Interviewer: What chemical problem does this site on a bacterial response regulator pose?

Designer: Its helices and loops mix greasy side chains with charged ones, so a binder has to cover the former without stranding the latter away from water. The structures and outcomes here are model predictions, and experiments might disagree.

Interviewer: The target sequence is: MKKILIVDDSVSIANAMRRALESLRYEVETLHESATFFDGRVTAFDPDLLILDINMPRFDGFYVLEMAKKINTCPRAKFLMCSTKIFEQDLNRARSLGADDFLIKPFNAAELTAKISALIGPP

The starting nanobody is: QVQLVESGGGLVQAGGSLRLSCAASGSVSGILQMGWYRQAPGKQRELVAAIYGNGSISYADSVKGRFTISRDNAKNTVYLQMNSLKPGDTAVYYCNLVQAGEHPPVVYWGQGTQVTVSS

Numbering runs sequentially along each chain, and every swap is in the binder. S58 in CDR2 grazes target G40 and T43. Is S58T worth making for tighter binding?

Designer: Probably not; predicted binding looks unchanged. Threonine rests against target T43, but its extra methyl apparently adds little. The starting design remains the running best.

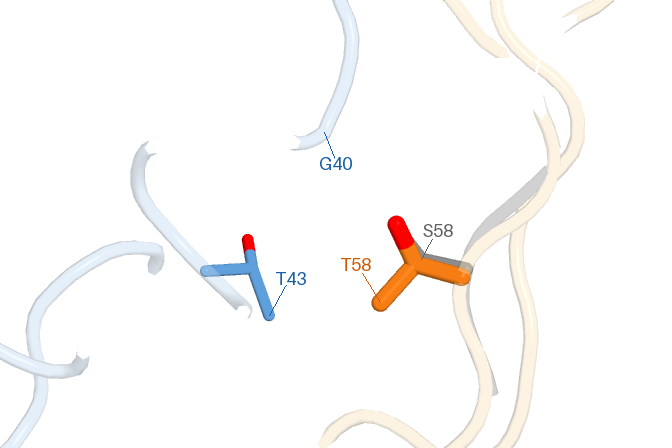
S58T beside target G40 and T43, with the old side chain gray, the new one orange and target residues blue. These views use one predicted model apiece and draw its polar contacts as dashes; some don't hold up in repeat predictions, and the text doesn't count them.

Interviewer: Also in CDR2, N54 brushes target D39, and S56 hydrogen-bonds to that residue's backbone. How do you rate N54L with S56G?

Designer: A worse binder in prediction, with no reliable placement on the target. Losing the serine hydroxyl could explain it, as could putting leucine beside a charge.

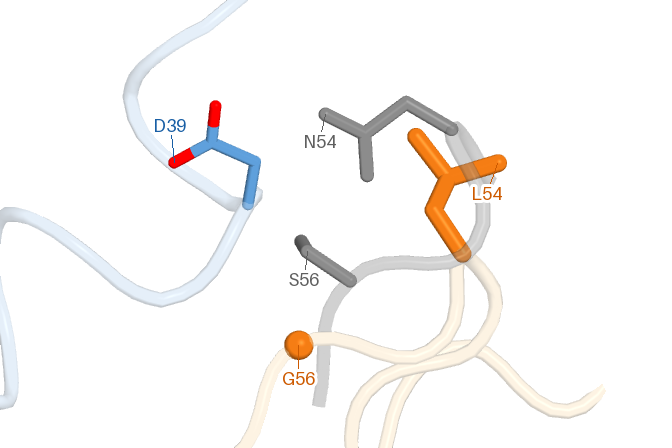
N54L and S56G near target D39.

Interviewer: Y52 in CDR2 lies against target F38, D39 and G40. Imagine Y52E together with S58E, at the light contact with target T43. How would affinity compare?

Designer: Lower predicted affinity, and the docking is uncertain. The pair removes a ring and brings two negative charges near target D39, which probably repels them.

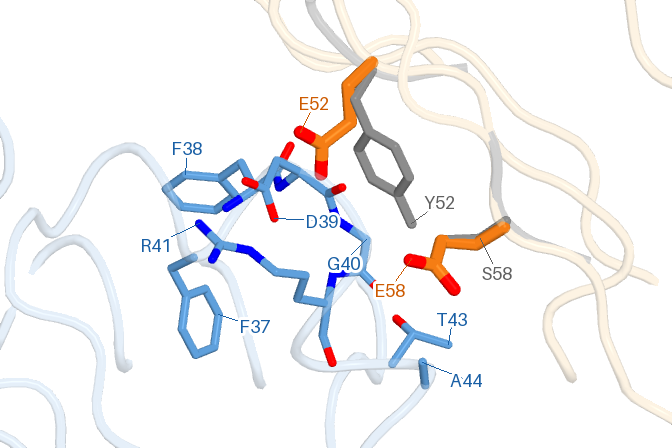
Y52E and S58E with target F38, D39, G40 and T43.

Interviewer: L32 in CDR1 nestles against target F38 and F59. Is L32F worth synthesizing?

Designer: No, it is predicted to bind worse, and no dependable pose emerges. Aromatic neighbors can welcome another ring, but this space may be too tight for one.

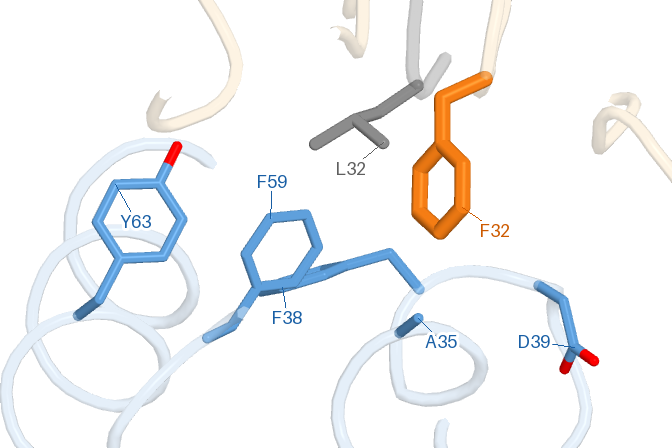
L32F with target F38 and F59.

Interviewer: In CDR3, A100 skims target F59 and Y63. H103 leans on target Y63 and hydrogen-bonds to target D60 and R93. Evaluate A100W with H103E.

Designer: Worse, by prediction, with the binding geometry unresolved. Glutamate might suit the target's arginine but repel its aspartate, and tryptophan may crowd the loop. Either could be responsible.

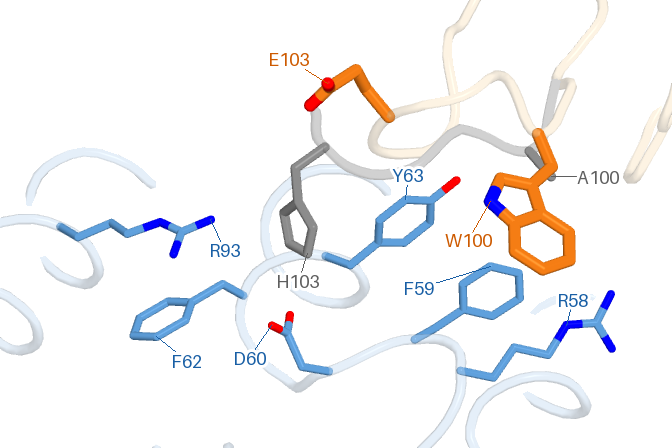
A100W and H103E with target F59, D60, Y63 and R93.

Interviewer: V28 in CDR1 has no stable contact, and E102 in CDR3 only grazes target Y63. What would the next step, V28I with E102R, do to affinity?

Designer: Predicted affinity is comparable. Neither new side chain holds on to the target, which may be why even a charge reversal is tolerated. Binder V107 loses its contact with target M67, and the pair is not kept.

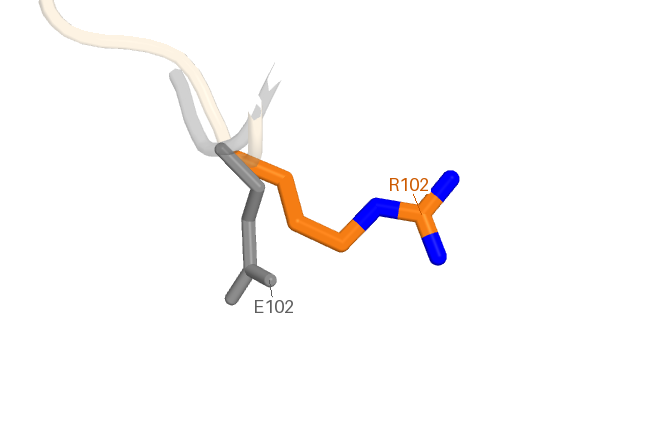
E102R, with no target residue close enough to draw.

Interviewer: Return to Y52, against target F38, D39 and G40. Would Y52V alone be worth making?

Designer: No, the model expects weaker binding and cannot place it with confidence. This swap isolates the position, so tyrosine matters here, probably because short, branched valine cannot cover the same stretch.

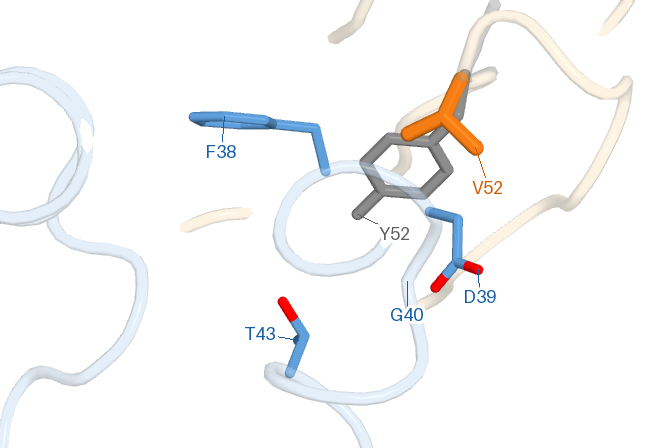
Y52V with target F38, D39 and G40.

Interviewer: In CDR3, G101 makes a backbone hydrogen bond to target Y63, and V107 sits against target M67, K70 and I71. Is G101R with V107E better, worse or equivalent?

Designer: Predicted to be worse, without a trustworthy pose. Glutamate could pair with target K70, but it also pushes a charge against two greasy side chains. Replacing glycine may separately disturb the loop.

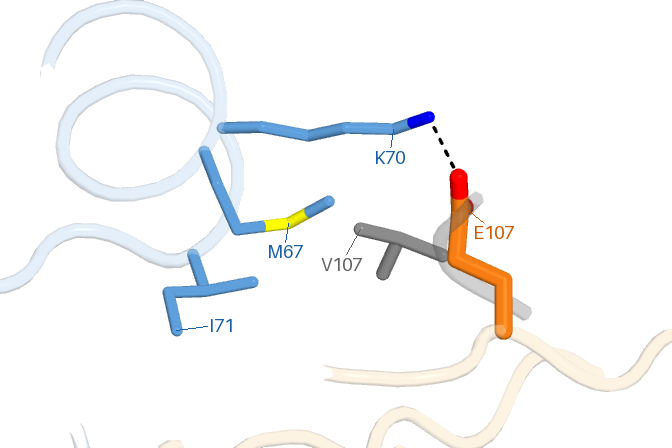
V107E with target M67, K70 and I71.

Interviewer: Suppose L32V at the contact with target F38 and F59, plus N54A at the slight touch on target D39. How does that compare?

Designer: Computed affinity is lower, and the placement is unclear. Valine may fall short of rings that leucine reaches. With L32F, that suggests a narrow size preference, though N54A could contribute.

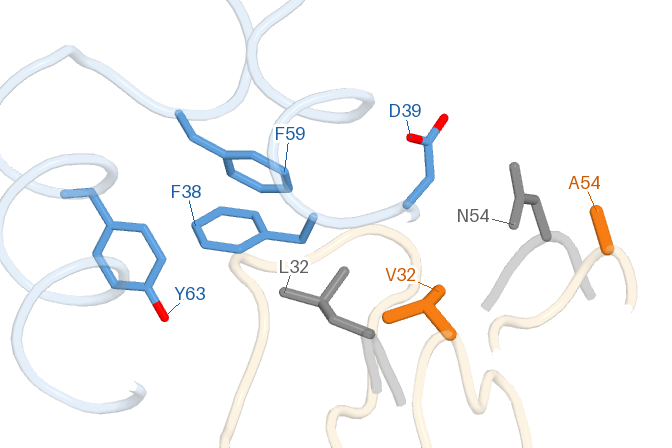
L32V and N54A with target F38, D39 and F59.

Interviewer: Q33 in CDR1 just reaches target I71, while G101 has its backbone bond to target Y63. Are Q33R and G101S worth making together?

Designer: No, predicted binding is worse, and the model settles on no clear complex. Arginine may sit poorly beside isoleucine, or serine may alter the loop's shape.

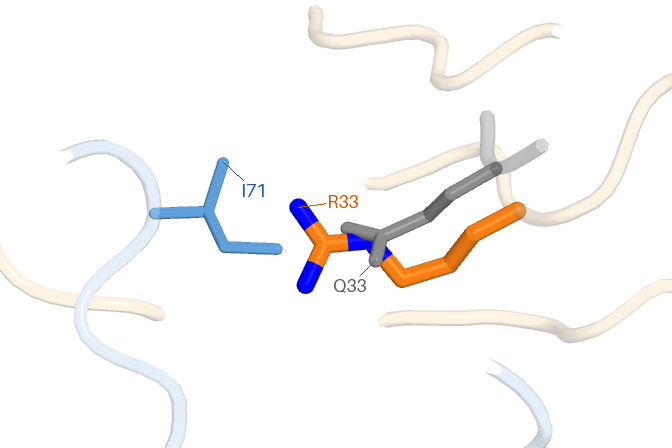
Q33R near target I71.

Interviewer: Evaluate Y52L with N54I, where tyrosine covers target F38 through G40 and asparagine brushes target D39.

Designer: A worse binder, the model says, again without a firm pose. Leucine may be a poor substitute for a flat ring, and isoleucine offers the aspartate no polar partner.

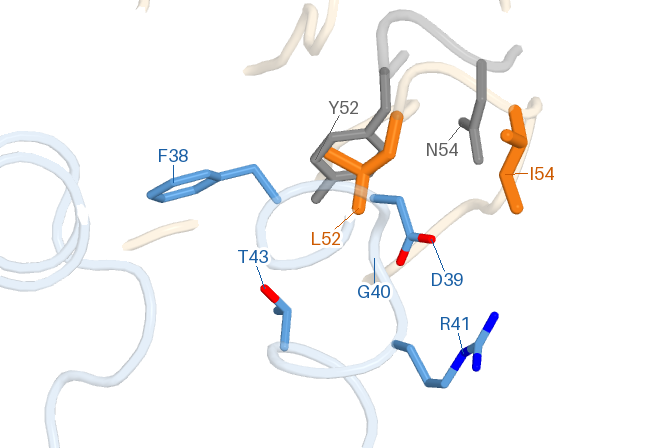
Y52L and N54I with target F38, D39 and G40.

Interviewer: V98 in CDR3 touches target M67 and I71. Imagine the running best with only V98L changed.

Designer: It has higher predicted affinity and becomes the running best. Leucine keeps target M67 and trades I71 for F38. Its extra reach probably fills the hydrophobic space between the methionine and the ring.

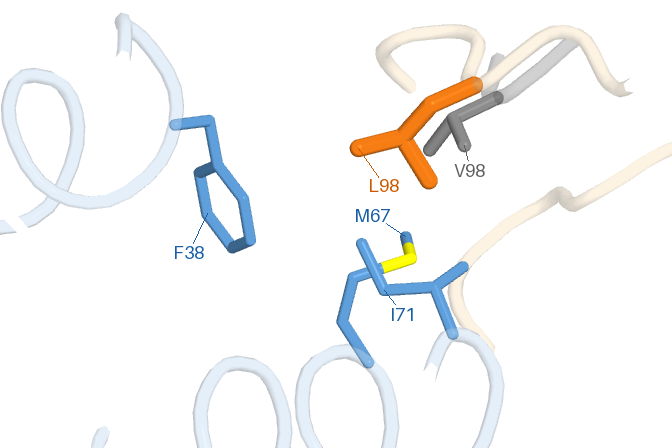
V98L with target F38, M67 and I71.

Interviewer: In that design, G101 only grazes target F59. Is G101L worth synthesizing?

Designer: Probably not; computed binding is about the same, so glycine stays. Leucine finds no lasting contact, although framework W109 now meets target I71. Evidently this design can manage without glycine here.

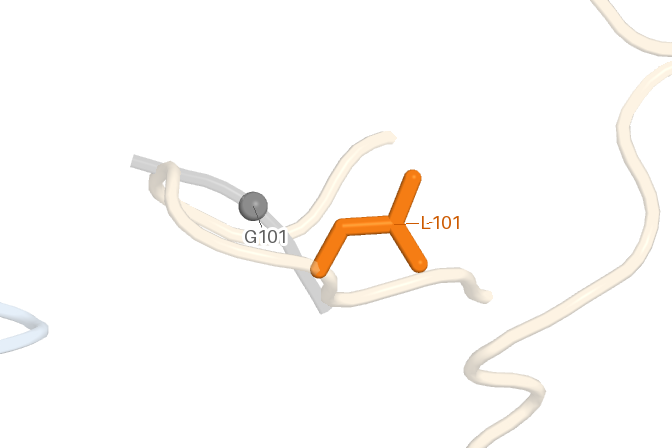
G101L, with no target residue close enough to draw.

Interviewer: S29 in CDR1 makes no steady contact, and P104 in CDR3 skims target Y63. How do you rate S29F with P104R?

Designer: A far better binder in prediction, and the new running best. Arginine lies against target Y63, and binder P105 gains target F38, while F29 makes no regular contact. Replacing proline may let the loop settle, with arginine's long chain covering the ring, but the step does not separate the two swaps.

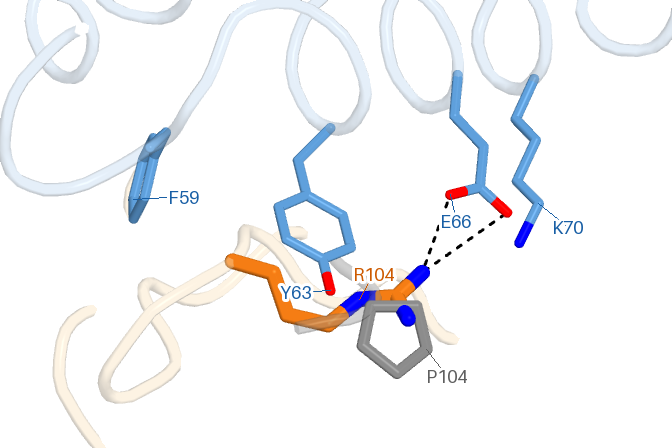
P104R with target F59, Y63, E66 and K70.

Interviewer: P105 in CDR3 now rests on target F38, F59 and M67, and Y52 still covers target F38 through G40. What would Y52Q with P105V do?

Designer: Predicted affinity is far lower, with no convincing pose. Two well-seated rings disappear at once. Proline probably both shapes the loop and fits the greasy patch, but losing tyrosine could account for much of the drop.

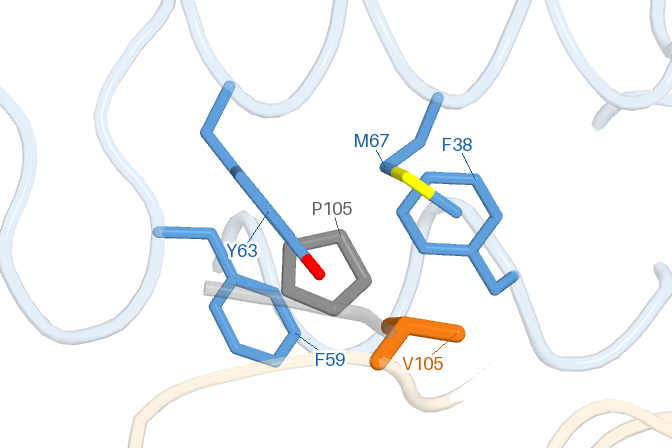
P105V with target F38, F59, Y63 and M67.

Interviewer: Here G101 brushes target R58 and F59, and R104 lies on target Y63. Is G101L with R104K worth making?

Designer: Yes, likely so: predicted binding improves, making this the running best. Lysine keeps the contact with target Y63, and L101 hydrogen-bonds to target R58 through its backbone. That suggests a repositioned loop. G101L was neutral in an earlier background, so the gain could come from lysine or from the combination.

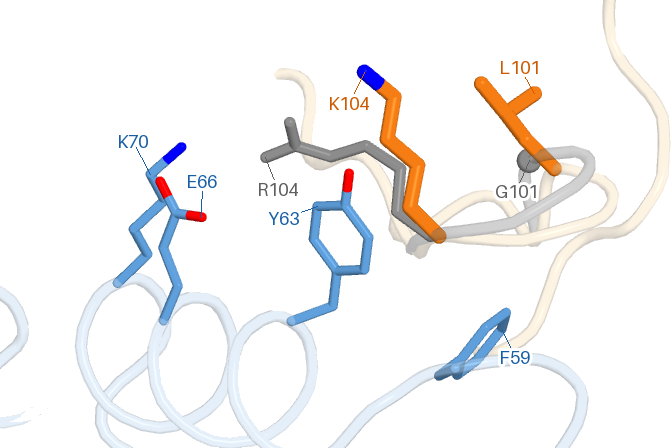
R104K and G101L with target F59, Y63, E66 and K70.

Interviewer: Y52 now contacts target D39 and G40, and K104 contacts target Y63. Evaluate Y52F with K104L.

Designer: Far worse, by prediction, so neither is kept. F52 holds both contacts and adds target T43, while L104 moves to target F59. Binder H103 gains target R58, and binder P105 gains a backbone bond to target Y63. But the binder loses L32's contact with F59, P105's with M67, and S56's bond to D39. The interface seems to shift, whether from losing the hydroxyl or the long, charged side chain.

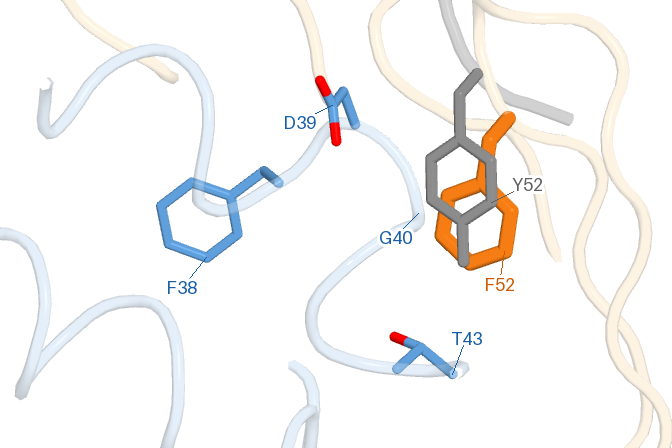
Y52F with target F38, D39, G40 and T43.

Interviewer: Which design is best overall?

Designer: The one carrying S29F, V98L, G101L and P104K. It is predicted to bind far better than the start, with a confidently modelled interface. Its sequence is: QVQLVESGGGLVQAGGSLRLSCAASGSVFGILQMGWYRQAPGKQRELVAAIYGNGSISYADSVKGRFTISRDNAKNTVYLQMNSLKPGDTAVYYCNLLQALEHKPVVYWGQGTQVTVSS

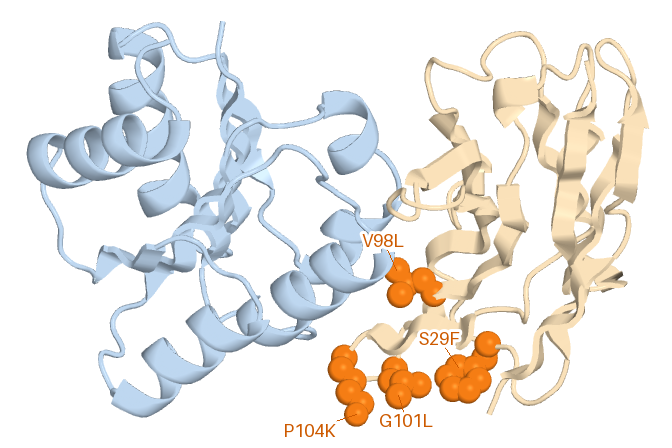
The final complex, with the target pale blue, the binder pale orange and changed side chains as orange spheres.

Interviewer: What does this target want from a binder?

Designer: The predictions favor well-fitted hydrophobic cover for target F38, F59, Y63, M67 and I71. The binder supplies it through L32, L98, P105, V107 and W109, with leucine preferred over valine at 98. At binder 104, the best designs have a long, positively charged side chain along target Y63, though no swap tests that alone.

Around the patch, they favor tyrosine at binder 52, over target D39 and G40, and small polar side chains at binder 54 and 56, bonding to the backbone of target D39. Binder Y37 bonds to the backbone of target I71, while the binder's own backbone engages target N72 at R45 and target R58 at 101 and 102.

The predictions argue against a ring at binder 32 and against replacing Y52, since every variant lacking it fares worse. More tentatively, because those swaps come in pairs, they discourage replacing P105, stripping polar groups from CDR2, and placing acids near target D39, D60 or the greasy patch.